# Binding a mixed-charge helix and loop surface on a family 2 glycosyl transferase

## The chemical problem

This site asks a nanobody to satisfy several kinds of chemistry at once. One side is helical, with an acidic residue among polar and small nonpolar neighbors. The other mixes basic side chains, an exposed phenylalanine and a loop whose backbone needs hydrogen-bonding partners. The target is a family 2 glycosyl transferase from Hyphomicrobiales, possibly one domain of it; such enzymes transfer sugars from activated donors. Everything below, structures and outcomes alike, was computed, and no experiment has yet checked any of it.

Target sequence: MQRRSAFLMPVYNPAHDDLTRTVESLLAQTEVADIVIVDDGSRISISEMLVPHDNIVVLRLDRNQGITAALNRGLEYIVSSGYEFVARMDCGDICARNRIAKQKAYMDGHPDTDLLGAFADIVDERGNHLFFEGTSGGRAAIGRKLQDNAAFKHPTFFFRTSWVRKFGGYSTNYPHAEDYEFMRRVHAQGNIECLEDVLLTYEKSSSSISSKNRSAQLWSRLRVQLKYLELASVPAYVGVARTIVTLLVPAPMWARLSQLYWGRTGQRGLAT

Starting nanobody: EVQLVESGGGLVQAGGSLRLSCVASGITISDNWMAWYRQPPGNERDWVATISDGITFYADSVKGRFTVSRDNAKNTLYLQMNSLEPEDTATYYCWDNNEQIWGQGTLVTVSS

Modelled complex:
């Protein structure tokens, strides 16, 4: 019988240990899901790095095409293969054993929900807890958060393939903010929610912070904010203003200013 | 300027066929998620078909009768509609995911 859910995990030149730990956590789910890995042209083929498993499908791209292209290739496979749900995942993170069971049960009980996130446990490189990230307070709280930044981590996304059939996959117009645009689109045209369950362990790494991508990400975020601008919303204007200010402040200065200021979740420079 | 322009609509007898075209300008549509929607008179816009990189999906009401396709060289999306029924009467819209834009629509009327 076809499994109802598939993980979608793009990879590019992963560390062997990161890949192994992540895949083990996906195979250990209390409710089984297939694992679709999109190898975005890695130097060492992902198929050569993994022990073969009936639940694992590896889709290899001819060359590195970037995360958005890899995500869409995996979505094309998942949607055309008849799965009901996509569970987004990143290599290097750890999936809670009950993630598929929890998210699927919620979606089965709430047929009008199109995209479901969850809380993530943000840890340092030694595994020590730093903080939890997610959005409590339902659709209204998510809507307010989205005026400024993403409401929950991309690797917690759990969404219906029926949504993708109607409204498409990830847009290639928003480099480094494809997840933010997807969330804004679901919020505008569908229903988005976030579980308070902690279903992912996310390792915060200095290598995930890149001044090289900072300007591109902020520019994409601004374009998404303007595309979905709610004219009567004060948080919308505050969010746009914050992004513009962050764009104008050089990355080294922003790091110093961010260290002087403590905020909740969302966009807080590379200190967050 | 980015535009989608639909054409090929018209009046057709039940059981007949039509081919709709959607020509894109200002963007390249090859590899994009693209779709056809339709708005019956007095009703809301309904999803009809989607294409991404050669993979196609169809609403249950049109499956087996309609075929979406894409000609990358002409930057054009097509909808081949066969075995048309009066319930297929609607304004048909082309949609592009990357720009989130709609065409102006082309009217299809199926007479009994």
């Amino acid at each position: 019988m076809q499994r109802r859910s598939a993980f979608l995990m793009p990879v590019y030149n992963p560390a062997h240990d990161d890949l192994t730990r992540t895949v083990e956590s996906l195979l250990a789910q209390t409710e089984v899901a297939d694992i679709v890995i999109v190898d975005d042209g890695s130097r060492i083929s992902i198929s050569e790095m993994l022990v073969p498993h009936d639940n694992i499908v590896v889709l290899r791209l001819d060359r590195n095409q970037g995360i958005t292209a890899a995500l869409n290739r995996g979505l094309e496979y998942i949607v055309s293969s008849g799965y009901e749900f996509v569970a987004r995942m990143d290599c290097g993170d750890i999936c809670a054993r009950n993630r598929i069971a929890k998210q699927k049960a919620y979606m089965d009980g709430h047929p009008d929900t199109d995209l479901l996130g969850a809380f993530a446990d943000i840890v340092d490189e030694r595994g020590n807890h730093l903080f939890f990230e997610g959005t409590s307070g339902g659709r209204a709280a998510i809507g307010r958060k989205l005026q400024d930044n993403a409401a929950f981590k991309h690797p917690t996304f759990f969404f219906r393939t029926s949504w993708v059939r109607k409204f498409g996959g990830y847009s290639t117009n928003y480099p480094h903010a494809e997840d933010y645009e997807f969330m804004r689109r679901v919020h505008a045209q569908g229903n988005i929610e976030c579980l308070e369950d902690v279903l992912l362990t996310y390792e915060k790494s200095s290598s995930s912070i890149s001044s090289k991508n900072r300007s591109a990400q902020l520019w994409s975020r601004l374009r998404v904010q303007l595309k979905y601008l709610e004219l009567a919303s004060v948080p919308a204007y505050v969010g746009v203003a914050r992004t513009i200010v962050t764009l104008l402040v050089p990355a080294p200065m922003w790091a110093r200013l961010s260290q002087l200021y403590w905020g909740r979740t969302g966009q807080r420079g590379l200190a967050t | 300027e980015v535009q989608l322009v639909e054409s090929g609509g018209g009046l057709v007898q039940a059981g007949g066929s039509l081919r709709l075209s959607c020509v894109a300008s200002g963007i390249t549509i090859s590899d994009n998620w693209m779709a056809w929607y339709r708005q019956p008179p007095g009703n809301e816009r309904d999803w009809v078909a989607t294409i991404s990189d050669g993979i196609t999906f169809y609403a249950d009401s049109v499956k087996g009768r309609f075929t979406v396709s894409r000609d990358n060289a002409k930057n054009t999306l097509y909808l081949q509609m066969n075995s048309l029924e009066p319930e297929d009467t609607a304004t048909y819209y082309c949609w592009d995911n990357n720009e989130q834009i709609w065409g102006q629509g082309t009217l299809v009327t199926v007479s009994s």

Numbering runs sequentially along each chain, so nanobody positions do not follow an antibody scheme. In the starting model, binder W33 in CDR1 lay against target E76, V164, G168 and G169 and hydrogen-bonded to N72. In CDR2, T50 reached the backbone of target R165, S52 bonded to E76, and F57 covered V79, S80 and R165. In CDR3, W95 met target F167, while N97, N98, E99 and Q100 spanned the stretch from G168 to N173 and the basic residues R185 and K227. Framework residues Y37 and W47 bonded to the backbone of target K166 and R165.

Each mutant below was built on the template, meaning the best-scoring design so far, and became the new template only if it scored higher.

## CDR2 over E76, CDR3 over the 168–173 loop

The first mutant combined S52P in CDR2 with N98V in CDR3. It was a far poorer predicted binder, and the template stayed. S52 had hydrogen-bonded to target E76; P52 made no lasting contact. N98 had used its side chain to bond to T172 and that residue's backbone, and its own backbone to reach S171 and N173. V98 kept only the backbone bond to S171 and some contact with N173. Valine's nonpolar side chain cannot replace those hydrogen bonds, which probably contributed to the loss, though the two replacements were not separated.

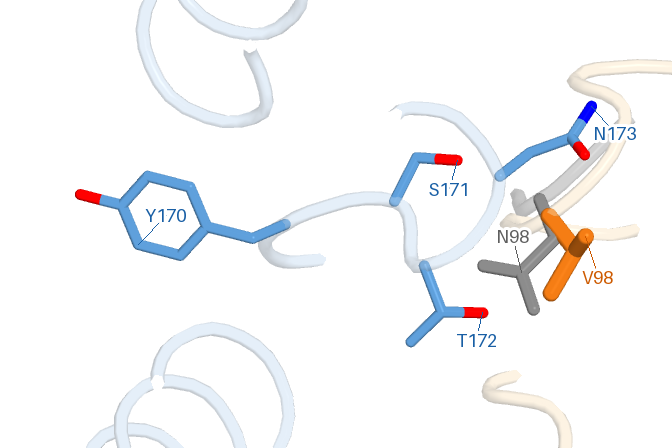
Binder N98V, with the old side chain in gray, the new one in orange and target residues Y170, S171, T172 and N173 in blue. Each close-up shows one of several predicted models, with close polar atoms joined by dashes; the text goes by what most predictions agree on, which may be fewer bonds.

The next mutant carried D53E and F57I in CDR2 and N97D in CDR3. It scored far below the template, which was kept. D53 had sat near target E76, acid beside acid, and E53 retained that charge. F57 had covered V79, S80 and R165, and N97 had bonded to the backbone of G169 and to R185. The model offered no reliable pose for the mutant, so its new contacts cannot be read. Isoleucine's lack of an aromatic ring may have cost something at position 57, but the blame cannot be divided.

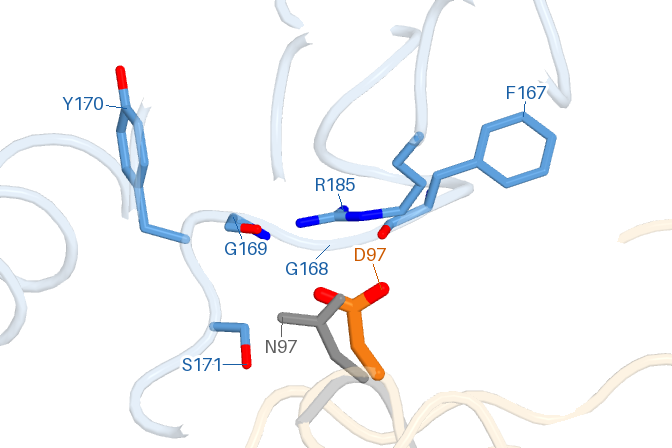
Binder N97D laid onto the earlier design's pose, near target F167, G168, G169, Y170, S171 and R185.

T50I and I55V, both in CDR2, came next. This pair was predicted to impair binding severely, so the template did not change. T50 had hydrogen-bonded through its side chain to the backbone of target R165, whereas I55 had only grazed E76 and S80. No dependable pose emerged. Isoleucine has no polar group with which to keep the R165 bond, a plausible reason for the drop, although I55V changed too.

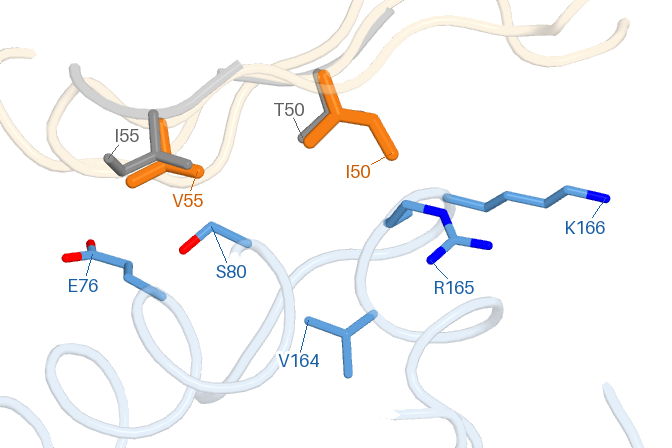
Binder T50I and I55V laid onto the earlier design's pose, near target E76, S80, V164, R165 and K166.

D53G was then paired with N97D. This mutant underperformed the template by a wide margin in silico and was dropped. G53 removed the acid beside target E76, while D97 replaced the asparagine that had bonded to R185 and the G169 backbone. Again the modelled pose was too uncertain to interpret. An acid near R185 might have been expected to help, so the earlier contacts do not explain the result.

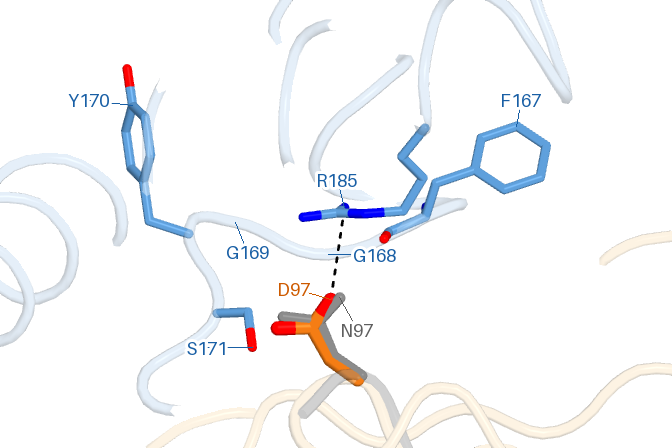
Binder N97D near target F167, G168, G169, Y170, S171 and R185.

The following mutant changed all three recognition loops, with W33L in CDR1, S52R in CDR2 and N98H in CDR3. Its affinity was expected to be greatly reduced, and the template remained. W33 had combined broad contact across target E76, V164, G168 and G169 with a hydrogen bond to N72. Leucine is smaller and cannot make that bond, which may have mattered. With no trustworthy pose, the effects of R52 and H98 stay unknown.

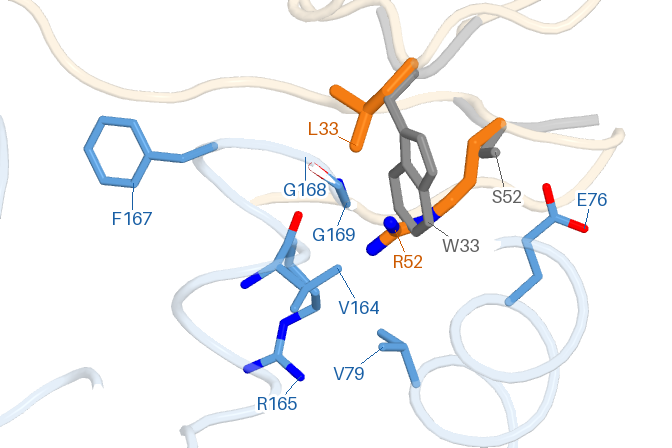
Binder W33L and S52R laid onto the earlier design's pose, near target E76, V79, V164, R165, F167, G168 and G169.

## G53, residue 97 and the anchors around them

D53G appeared again, this time with N97Q. The pair was a better predicted binder than the template and became the new one. G53 only skimmed target E76, without the former like charge. Q97 gave up the bonds to the G169 backbone and R185 but lay against S171 and R185. Relief of repulsion at E76 is a likely contributor, yet the same D53G had failed alongside N97D. In this setting, then, the model preferred neutral glutamine to aspartate at position 97.

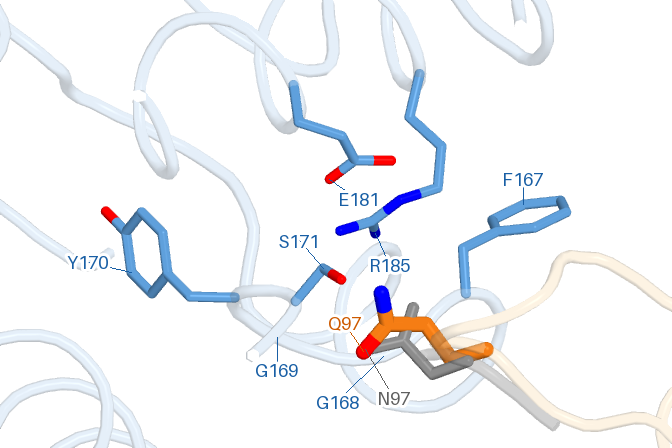
Binder N97Q near target F167, G168, G169, Y170, S171, E181 and R185.

S52R and N98G were made on this new template. The mutant scored far below it and was not carried forward. R52 formed a salt bridge with target E76, sensible chemistry in itself. G98, however, lost the side-chain bonds to S171, T172 and the T172 backbone, along with the backbone bond to N173, leaving only light contact with the loop. W33 also lost its contact with E76. Glycine has no side chain to offer, and that loss probably outweighed the new salt bridge.

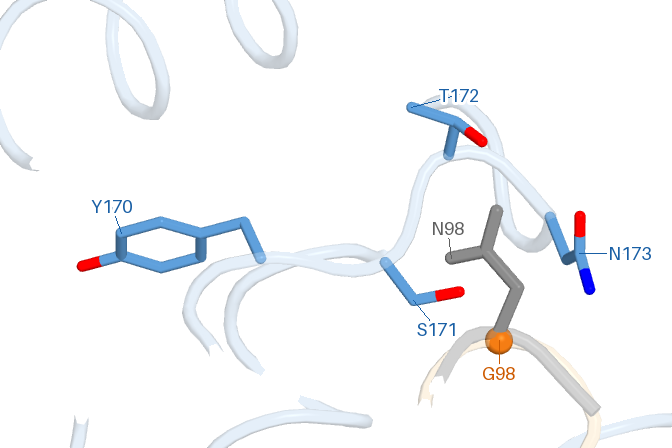
Binder N98G near target Y170, S171, T172 and N173.

Next came W33K, I55L and Q100N. Binding was predicted to be much weaker, and the template held. W33 had kept its wide contact and its bond to target N72, and Q100 had touched R185 and K227 while bonding to Q189. No pose was firm enough to show what replaced them. Lysine's charge could suit E76, but it lacks tryptophan's aromatic surface, a possible reason for the fall.

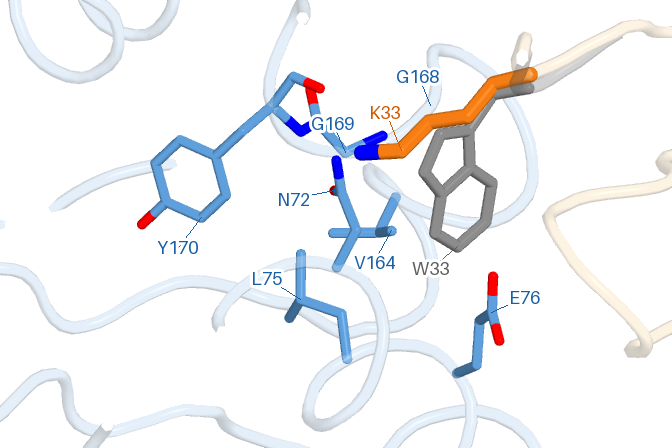
Binder W33K laid onto the earlier design's pose, near target N72, L75, E76, V164, G168, G169 and Y170.

T50Y was combined with S52N, both in CDR2. The mutant ranked as a far poorer predicted binder, leaving the template in place. T50 had held the backbone of target R165, and S52 had bonded to E76. Tyrosine is much bulkier than threonine and may not have fitted, but the pose was unresolved and asparagine's part is equally unclear.

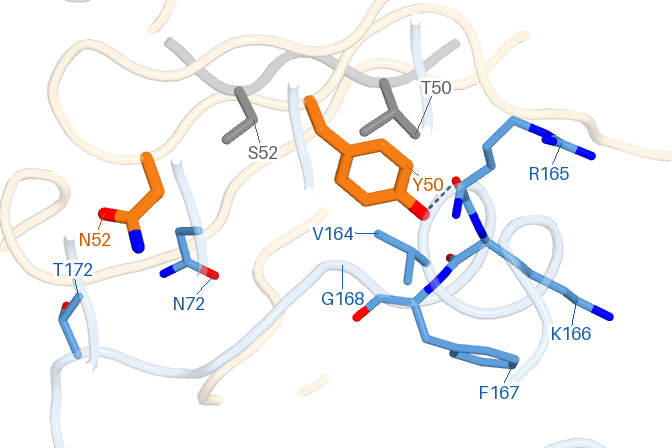
Binder T50Y and S52N near target N72, V164, R165, K166, F167, G168 and T172.

## From F167 and R185 back to the E76 helix

S52K, W95V and E99D formed the next mutant. It fell far short of the template in silico and was discarded, despite several attractive contacts. K52 made a salt bridge with target E76. D99 kept its bond to N173 and its backbone bond to K227, and added a bond to S171 and a salt bridge with K227. V95, though, lost all steady contact with F167, where W95 had rested. The smaller, nonaromatic valine is the likeliest weak point, though not an isolated one. Nearby, Q97 lost contact with S171 and R185, and N98 lost a bond to S171.

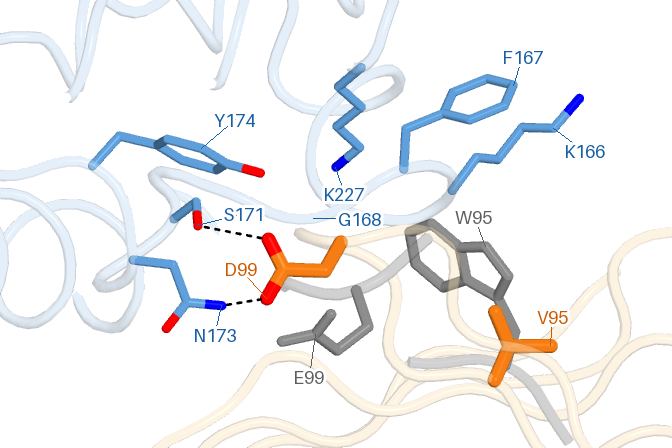
Binder E99D and W95V near target K166, F167, G168, S171, N173, Y174 and K227.

F57W was then joined by Q97E. The mutant was predicted to bind far less well, and the template stayed. W57 kept contact with target V79 and R165 but left S80. E97 gained a salt bridge with R185 and a side-chain bond to the backbone of S171, but it also came close to E181. That like charge may have counted against it, although the contacts as a whole do not account for so large a drop.

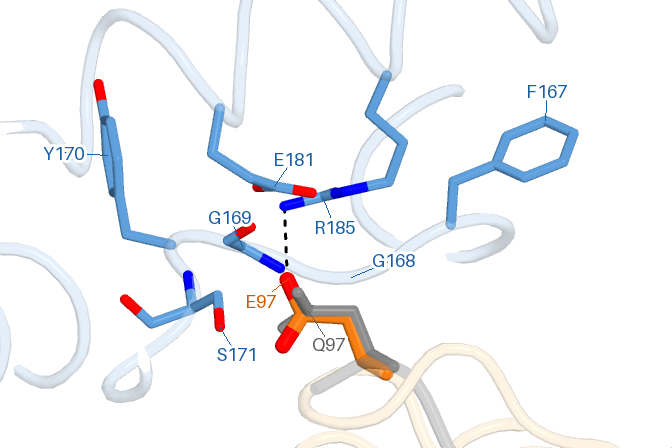
Binder Q97E near target F167, G168, G169, Y170, S171, E181 and R185.

S52F and I55S, both in CDR2, followed. Together they outperformed the template in silico and became the new one. F52 gave up serine's bond to target E76 but covered both N72 and E76. S55 turned a glancing touch into hydrogen bonds to E76 from both its side chain and its backbone, and G54 added another backbone bond there. Polar serine suits a charged glutamate better than isoleucine does, which may explain part of the gain; the share owed to F52 is unknown.

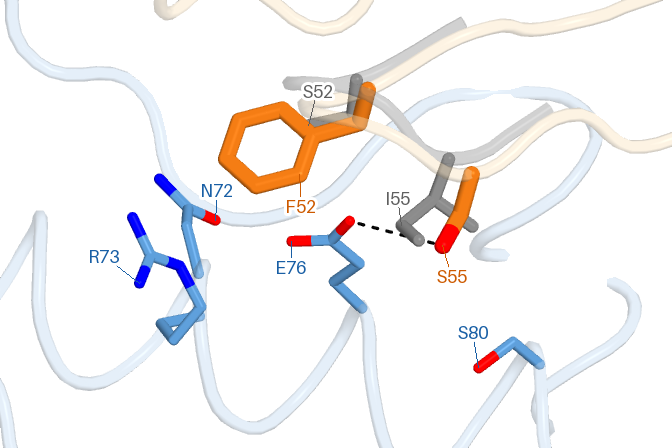
Binder S52F and I55S near target N72, R73, E76 and S80.

## The ends of the interface: V79, R165 and K227

F52A and E99D were made next. This mutant scored below the template, a plain loss, and was not kept. A52 barely reached target E76 and no longer covered N72. D99 preserved the bond to N173 that E99 had made. W33 lost its bond to N72, and S55 its backbone bond to E76. Alanine's small size probably left the helix poorly covered, though E99D was present too.

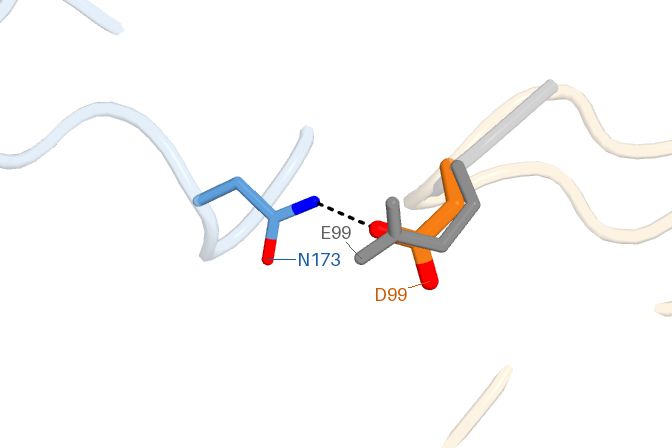
Binder E99D near target N173.

F57W with E99D came out level with the template, so the template was retained. W57 exchanged contact with target S80 for contact with E76, while keeping V79 and R165. D99 held N173 and gained a backbone bond to K227. S55 also bonded to S80, and Q97 to the backbone of G169. Why these additions brought no predicted gain is not evident from the contacts.

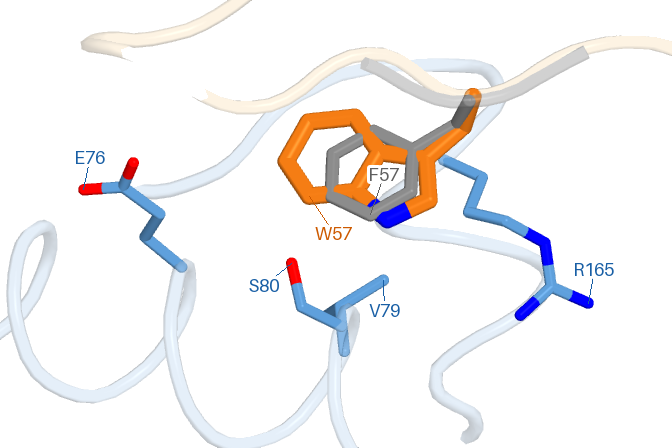
Binder F57W near target E76, V79, S80 and R165.

The same two replacements, F57W and E99D, were then joined by Q100D. This triple mutant was expected to enhance affinity over the template and took its place. D100 gave up glutamine's bonds to target E181, Q189 and Y228 and its contact with R185, but formed a salt bridge with K227. Because F57W and E99D alone had made no difference, Q100D accounts for the gain in this context, most simply through its opposite charge to K227. W57 again lay against V79 and R165, and D99 still bonded to N173.

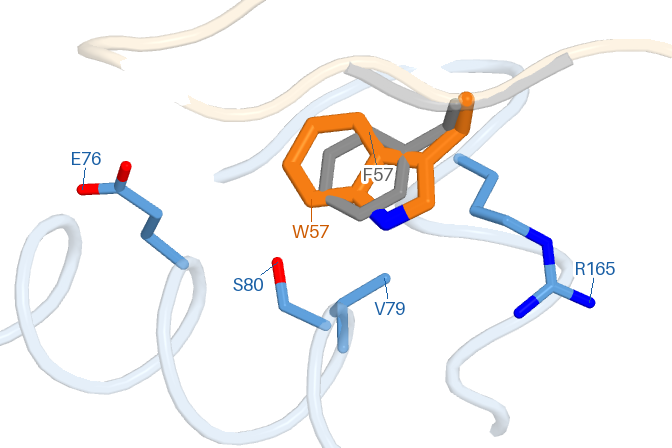
Binder F57W near target E76, V79, S80 and R165.

## The R165 backbone and the N173 loop

T50Y returned with D99E. The result was a much poorer predicted binder, and the template stood. Y50 touched target R165, K166, F167 and G168, and its side chain bonded to the backbone of F167 and G168. It lost threonine's bond to the backbone of R165, however, a loss that would also fit the earlier T50I result. E99 still bonded to N173, so that contact offers no explanation.

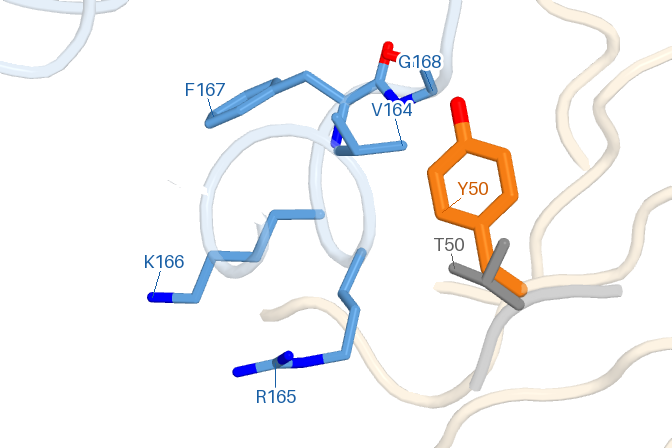
Binder T50Y near target V164, R165, K166, F167 and G168.

The last mutant held F52P, N98G and D99G. It was predicted to impair binding badly, so the template was unchanged. P52 kept E76 but lost N72. G98 retained only a backbone bond to target N173, and G99 likewise bonded to N173 through its backbone alone. W33 lost its bond to N72, and D100 no longer rested on K227. Removing two polar side chains from CDR3 probably explains much of the damage, but the three replacements cannot be separated.

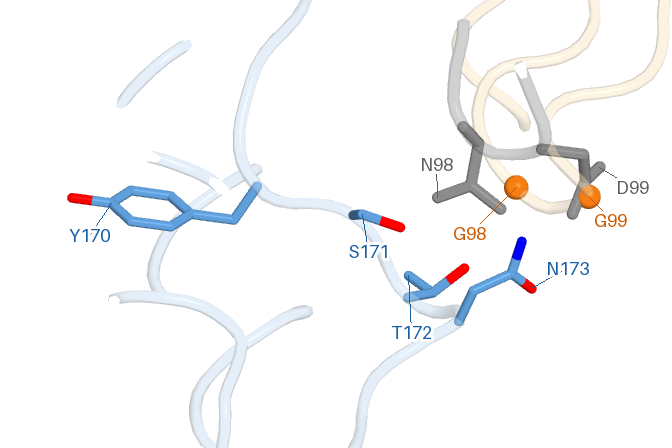
Binder N98G and D99G near target Y170, S171, T172 and N173.

## The best design

The best design overall was the F57W, E99D and Q100D mutant, which also carried S52F, D53G, I55S and N97Q from earlier rounds. It scored far above the starting nanobody, with a confidently modelled interface.

Final nanobody: EVQLVESGGGLVQAGGSLRLSCVASGITISDNWMAWYRQPPGNERDWVATIFGGSTWYADSVKGRFTVSRDNAKNTLYLQMNSLEPEDTATYYCWDQNDDIWGQGTLVTVSS

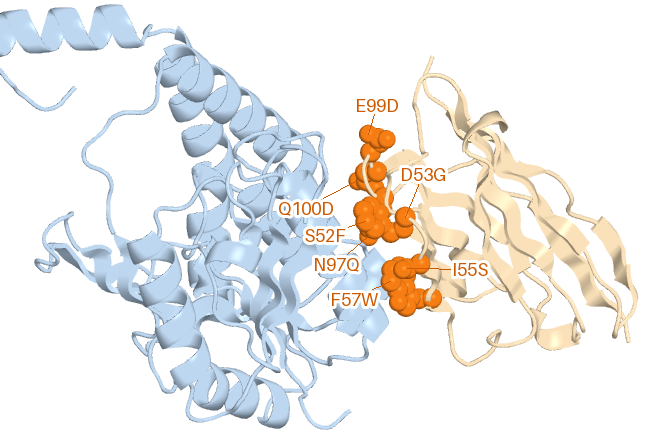
The whole final complex, with the target in pale blue, the binder in pale orange and the side chains that differ from the start as orange spheres.

## What this target wants from a binder

The predictions favor broad aromatic anchors at binder positions 33 and 95: W33 against target N72, V164 and the glycines G168 and G169, and W95 against F167. Smaller or nonaromatic side chains there always accompanied large losses, though never as single changes. Position 57 also appears to prefer an aromatic. Tryptophan matched phenylalanine when paired with E99D, while isoleucine appeared only in a failed combination.

Around E76, the predictions favor phenylalanine at position 52, a small polar serine at 55 and no acid at 53. Alanine and proline at 52 went with losses. Arginine and lysine there formed salt bridges with E76, yet their mutants still failed, so a new charge pair is no guarantee of a better design.

Threonine at 50 and asparagine at 98 look worth keeping for their hydrogen bonds to the target backbone, at R165 and T172 respectively. Every mutant that changed either one did much worse, always with other replacements present. Position 97 seems to want a neutral amide, since both acids tested there were in failed mutants.

At the far end, an acid at 99 can hold N173, and aspartate at 100 has the clearest individual support, pairing with K227. The main things to avoid are acids facing E76 or E181, nonpolar or missing side chains where the loop needs hydrogen bonds, and trading an established anchor for a single attractive new contact.